Target, a cation transporter sequence from Magnetospirillum: MDKVAALEVRHRISLAGSAEIAAAALAGLPGLVQVEGRGQRLDLAYDLRLVNLDSILTVVRLAGIQPKTSMLARLHRAWIRFTDDNALSSATDPGHGCCSRPPKGR

Starting design, a 74-residue minibinder: PEEAAKALRKITEIYLRIMEIMRELAKKMSPSMRMMVQSIMEMIMLVLAYIAYRFEAIAEREEEKRRKKEEQNQ

In silico complex, binder last:
Amino acid sequence: MDKVAALEVRHRISLAGSAEIAAAALAGLPGLVQVEGRGQRLDLAYDLRLVNLDSILTVVRLAGIQPKTSMLARLHRAWIRFTDDNALSSATDPGHGCCSRPPKGR
Amino acid sequence: PEEAAKALRKITEIYLRIMEIMRELAKKMSPSMRMMVQSIMEMIMLVLAYIAYRFEAIAEREEEKRRKKEEQNQ
């Protein structure tokens, strides 16, 4: 099978509990490039080829931490899922702007 | 205010369902079309998020006023 190139994305997730505990629970999860928890914010960097947000949140829930359930948090996570899928699709297409264009412009 | 919150939740739920449908459709779209759809969905999401943010801030203020009123009545 052909390898897909690493596809790192970074997102911030709001939790209803300690992000430090959630970050500790996520340590060593395959595909997780970086994790930091501060208060109720969990900063994630992960490879979409190996893991997705749903897998990460499953581990967080097993640690006893629930994601925040407000309308804003739900919208934000749905947006993350949508844009993650689109980034993965674009990484398989010629001419996407991933590495040649601008994290800076966004 | 309770009617507006119910309407916002219903609209948010509908938008979330549309997002799930668009995830499946976007996989079949050209890169140009995917980018255009993402931009449109982003604009709609930002409007909904702003309204939800304002509503949540108002609710927080009302909780604080209620607490102060309870302290006065004790």

The site is a mostly helical stretch of the target. It offers a hydrophobic strip (M71, L72, L75, A78, W79, F82) alongside polar and charged residues (R74, R81, D85, N86, S89, D93). Two binder helices lie against it.

Nothing here is measured in a lab: the structures and the effects of the mutations are all computer predictions. Each design is compared with the baseline, the best one so far.

## Design 1: L8F+Q38N

With L8F+Q38N, binding is expected to decrease. In helix 1, binder L8 touches target M71, while Q38 in helix 2 lies against target W79, F82 and T83 and hydrogen-bonds to N86. The shorter asparagine may not reach, but the complex cannot be placed reliably and either mutation could be responsible.

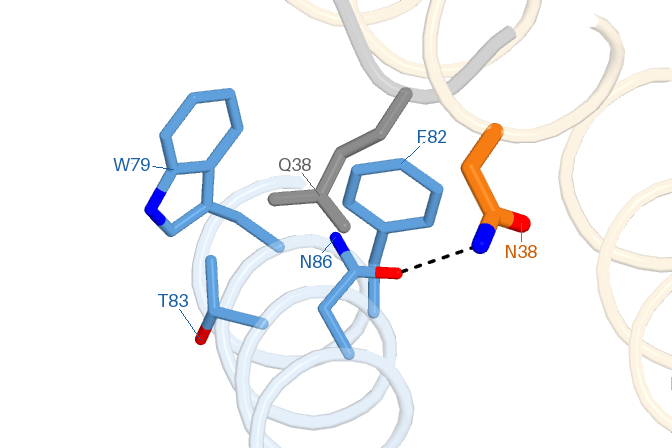
Q38N beside target W79, F82, T83 and N86, with the old side chain gray, the new one orange and target residues blue. Here and below, any dashes link polar atoms that lie close in one sampled model; the discussion ignores those that don't recur across predictions.

## Design 2: L16W

L16W badly impairs predicted binding. Binder L16 sits against target R74 and L75, and tryptophan is probably too bulky for that space, though no dependable pose emerges to confirm it.

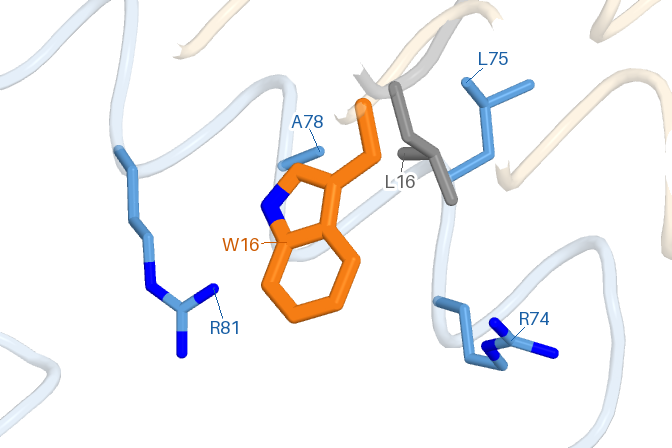
L16W with target R74, L75, A78 and R81.

## Design 3: R34E+L48Q

R34E+L48Q sends predicted affinity sharply down. Binder R34 forms a salt bridge with target D93, and L48 touches target L75. The new arrangement is uncertain, but setting an acid opposite an acid and putting an amide on a hydrophobic patch could both hurt.

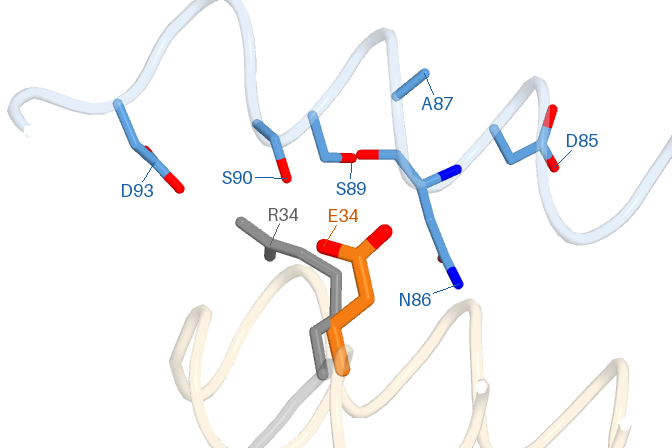
R34E laid onto the baseline pose, near target N86, S89 and D93.

## Design 4: M22L+R34N

Per the model, binding after M22L+R34N moves steeply downward, with no convincing docked structure. Binder M22 normally rests on target F82. Leucine keeps that position hydrophobic, whereas asparagine lacks the length and charge R34 uses to pair with target D93. I suspect R34N, but the effects are not separated.

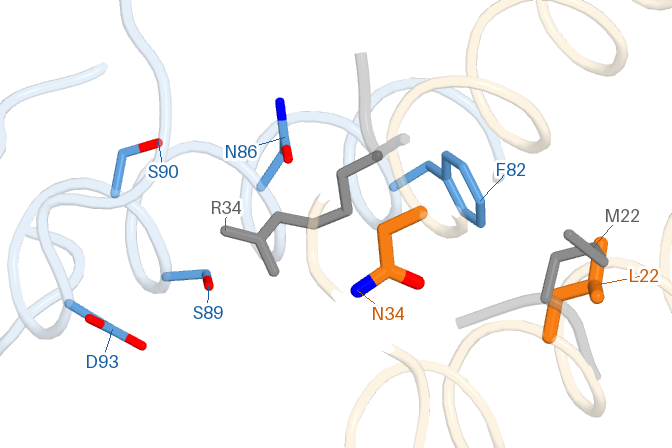
R34N and M22L with target F82, N86, S89, S90 and D93.

## Design 5: R9I+R23E

The R9I+R23E variant is likely to bind far less avidly than the baseline. Binder R9 contacts target M71, and R23 lies along target R81 and F82 while pairing with D85. Glutamate could turn that attraction into repulsion, though the pose is unresolved and R9I may contribute.

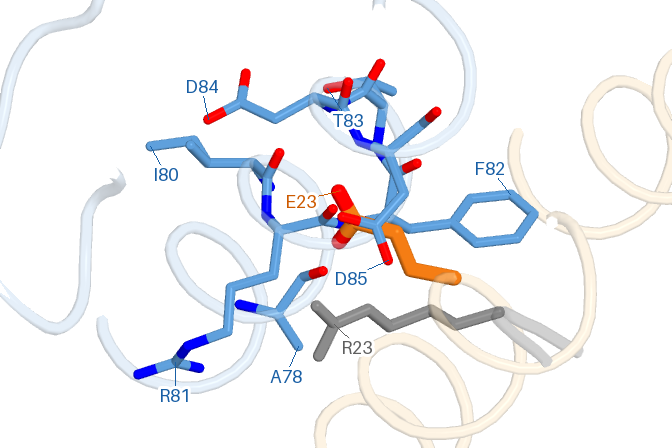
R23E laid onto the baseline pose, near target R81, F82 and D85.

## Design 6: K27E+E42R

K27E+E42R renders the binder much less potent in the prediction. Binder K27 only grazes target D85 and S89, while E42 rests against target W79. Two charge reversals and no trustworthy pose leave the cause open.

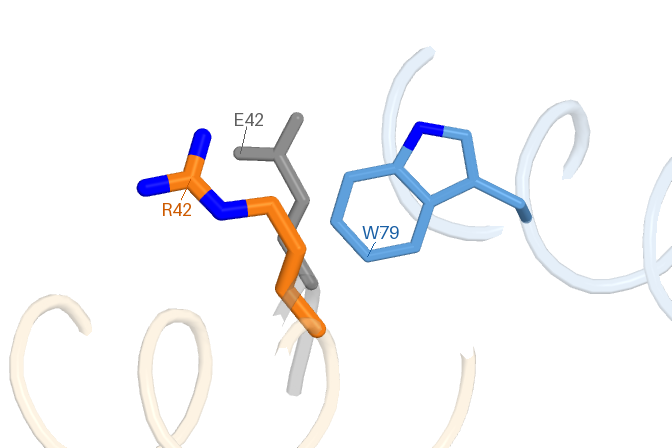
E42R beside target W79.

## Design 7: L8M

With L8M, binding is expected to stay about level. Methionine does not maintain the contact binder L8 makes with target M71, which suggests that this contact matters little. The starting design remains the baseline.

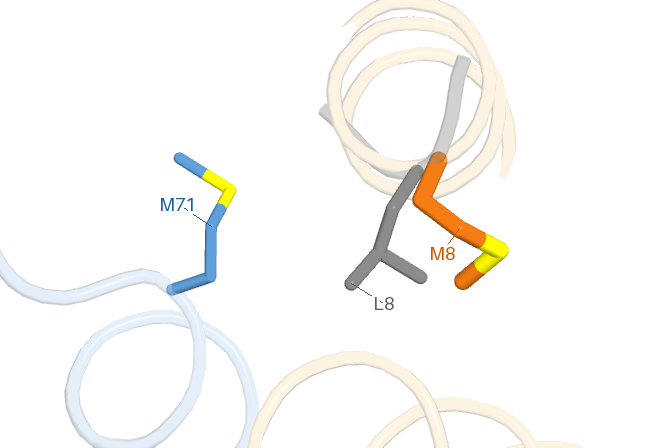
L8M beside target M71.

## Design 8: L16M

L16M improves predicted binding and becomes the baseline. Binder M16 keeps the contacts with target R74 and L75 and also reaches A78, while binder M45 picks up target L75. A slim, flexible hydrophobic chain seems to fit this space better than branched leucine or bulky tryptophan.

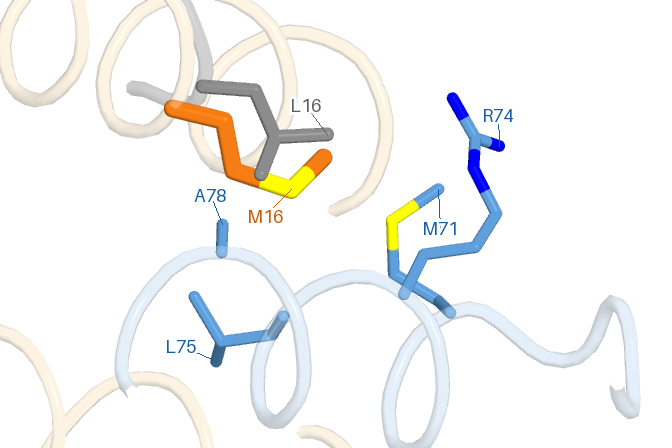
L16M with target M71, R74, L75 and A78.

## Design 9: E42L

For E42L, predicted affinity is down. Leucine at binder position 42 still touches target W79, so the contacts don't explain the drop. Being next to an aromatic ring is apparently not reason enough to make a residue hydrophobic.

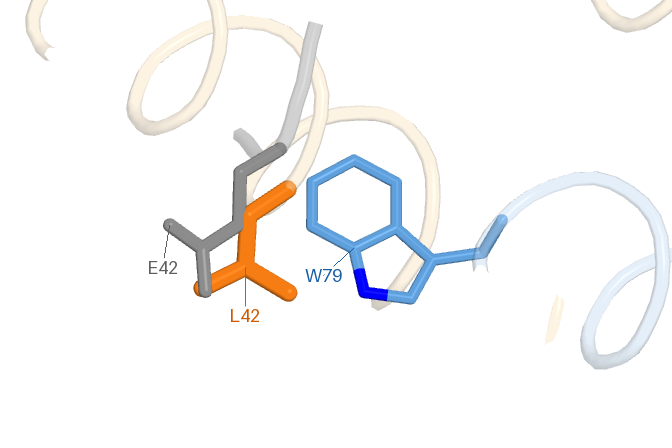
E42L beside target W79.

## Design 10: E42V

Modelled binding falls a long way after E42V, and the binder no longer docks convincingly. Valine is shorter than glutamate or leucine, and its beta branch suits helices poorly. It may both fall short of target W79 and unsettle binder helix 2.

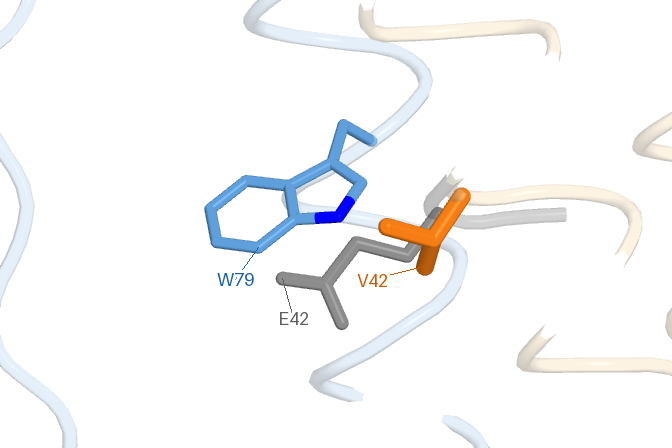
E42V beside target W79.

## Design 11: M19E+R34K

The M19E+R34K variant is likely to bind far more weakly, and its pose is uncertain. Binder M19 nestles among target A78, W79 and F82, where burying a charge should be costly. Lysine keeps the charge of binder R34 but may not reproduce both its salt bridge to target D93 and its hydrogen bond to S90.

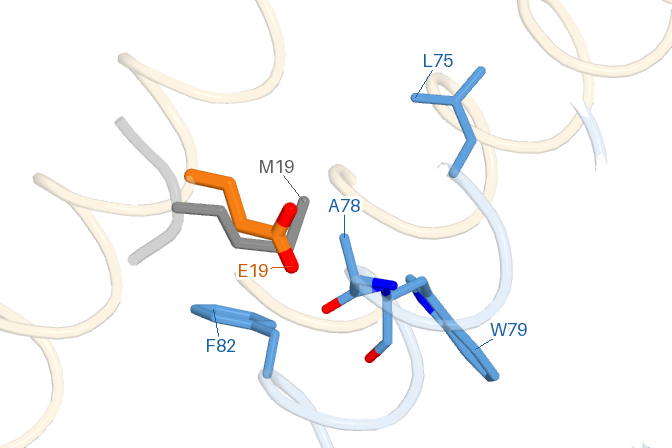
M19E with target L75, A78, W79 and F82.

## Design 12: E13F+E42Y

E13F+E42Y makes the binder less potent in the model. Binder E13 gives up its salt bridge to target R74, and phenylalanine finds no lasting contact in return. Y42 still touches target W79. The lost charge pair is a plausible cause, but the other substitutions at position 42 also accompany losses.

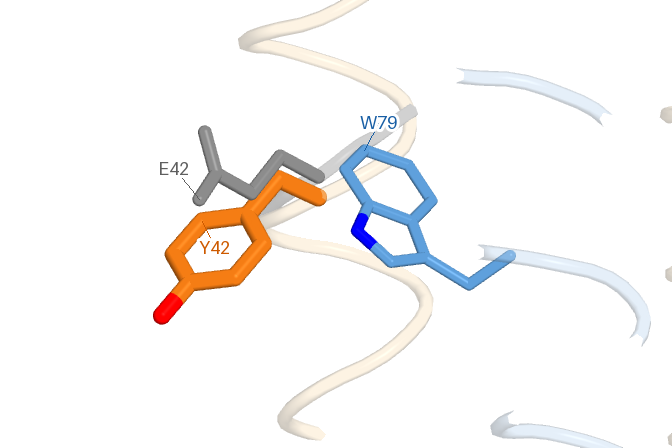
E42Y beside target W79.

## Design 13: M19L+R54I

With M19L+R54I, binding is expected to increase, and both mutations join the baseline. Binder L19 touches the same target residues as methionine: A78, W79 and F82. Position 54, in helix 2, has no persistent target contact before or after. Leucine may fit more snugly, or isoleucine may act indirectly, but the contacts don't settle it.

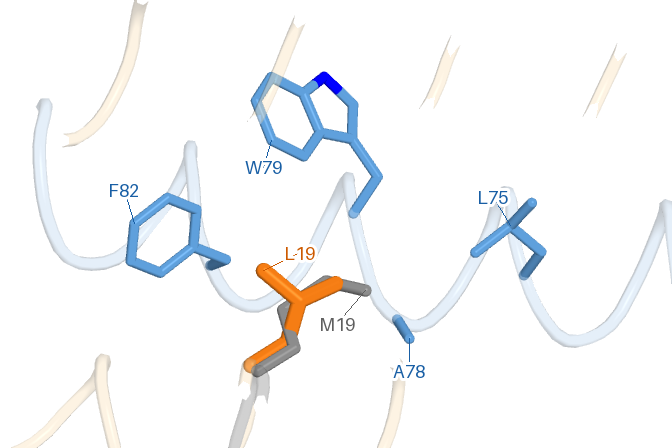
M19L with target L75, A78, W79 and F82.

## Design 14: P31K+E42I

P31K+E42I severely impairs predicted binding, leaving no reliable pose. Binder P31, early in helix 2, just brushes target D93. Isoleucine puts another beta-branched residue opposite target W79, echoing E42V, although removing the proline could matter too.

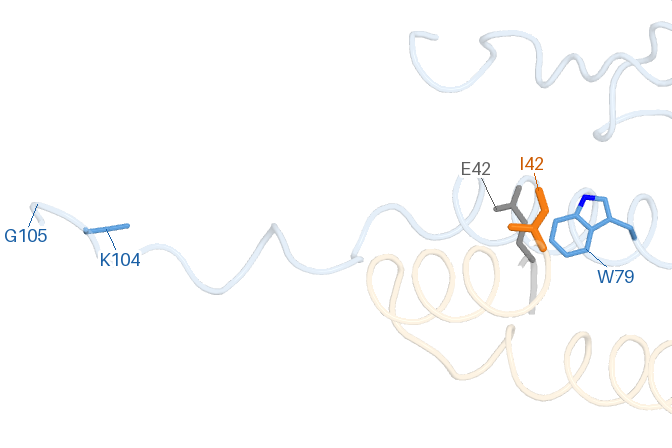
E42I with target W79, K104 and G105.

## Design 15: M16Q

M16Q takes predicted affinity down. Glutamine still reaches target R74, L75 and A78, but nearby contacts shift: binder T12 loses target L75, E13 loses M71, and L8 gains M71. Since glutamine is close to methionine in size, this position seems to need hydrophobicity as well as reach.

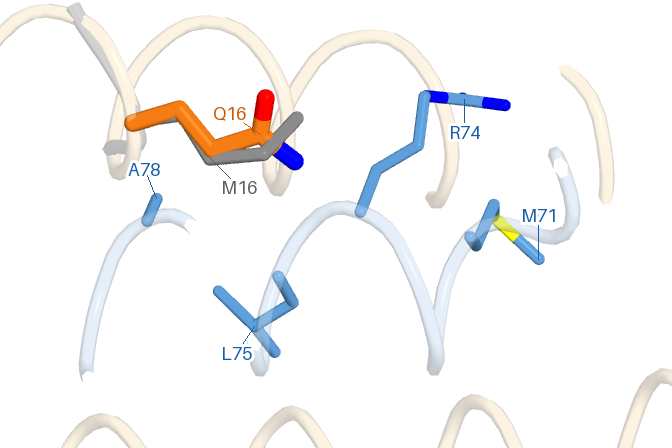
M16Q with target M71, R74, L75 and A78.

## Design 16: M41L+M45Y

Per the model, binding after M41L+M45Y moves upward, so both are carried forward. In helix 2, binder L41 retains methionine's contacts with target W79 and F82. Y45 keeps target L75 and W79 and adds H76, and binder Y53 gains contact with target L72. The tyrosine ring plausibly covers more surface, but neither mutation is tested alone.

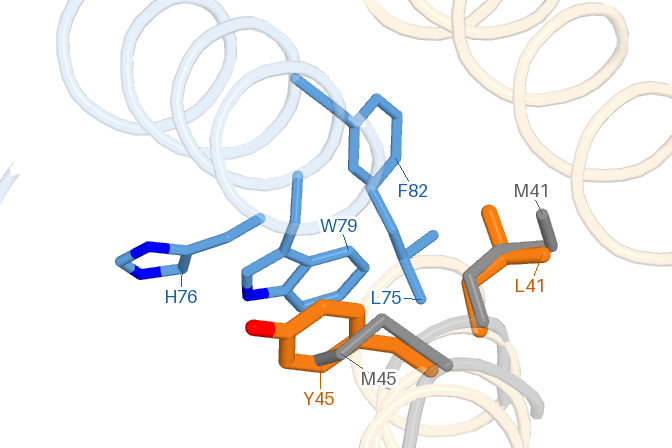
M45Y and M41L with target L75, H76, W79 and F82.

## Design 17: R23Y+A52W

The R23Y+A52W variant is likely to bind much less tightly than the baseline. Binder Y23 still touches target D85 but loses the salt bridge and the contacts with R81 and F82. W52 adds target M71 to the L72 contact that alanine makes. Neither that addition nor removing the positive charge beside target R81 is enough, and the tryptophan may itself crowd the interface.

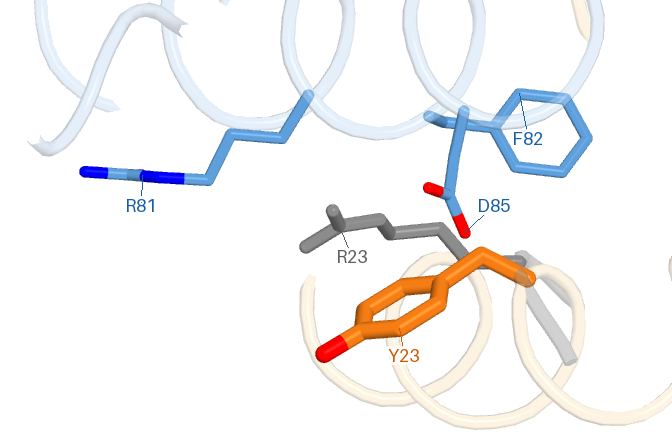
R23Y with target R81, F82 and D85.

## What the predictions favor

The best is design 16, which carries L16M+M19L+M41L+M45Y+R54I. It is predicted to bind far better than the starting design, with a confidently modelled interface.

Its sequence: PEEAAKALRKITEIYMRILEIMRELAKKMSPSMRMMVQSILEMIYLVLAYIAYIFEAIAEREEEKRRKKEEQNQ

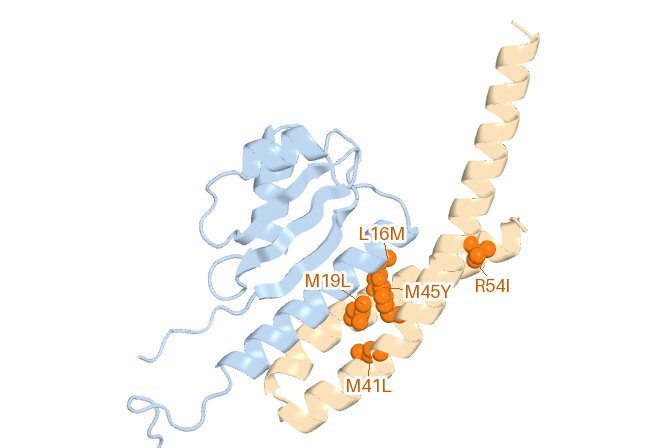
The whole final complex, with the target pale blue, the binder pale orange and side chains that differ from the start as orange spheres.

The predictions favor well-fitted hydrophobic side chains over target L75, A78, W79 and F82. Methionine at binder position 16 is the one gain isolated by a single mutation. Leucines at 19 and 41 and tyrosine at 45 also cover this strip, though each arrives as part of a pair. Binder M22 rests on target F82, and A52 and Y53 cover L72.

Around that core, the predictions favor keeping the binder's polar partners: E13 for target R74, R23 for D85, R34 for S90 and D93, and Q38 for N86. Every design replacing one of them fares worse, always with a second mutation present. Binder E42 is best left against target W79, since no replacement tried helps, whereas position 8 tolerates methionine.

Avoid a bulky ring or an amide at 16 and leucine or valine at 42. On the less direct evidence of paired mutations, also avoid burying a charge at 19 and placing acids opposite target D85 or D93.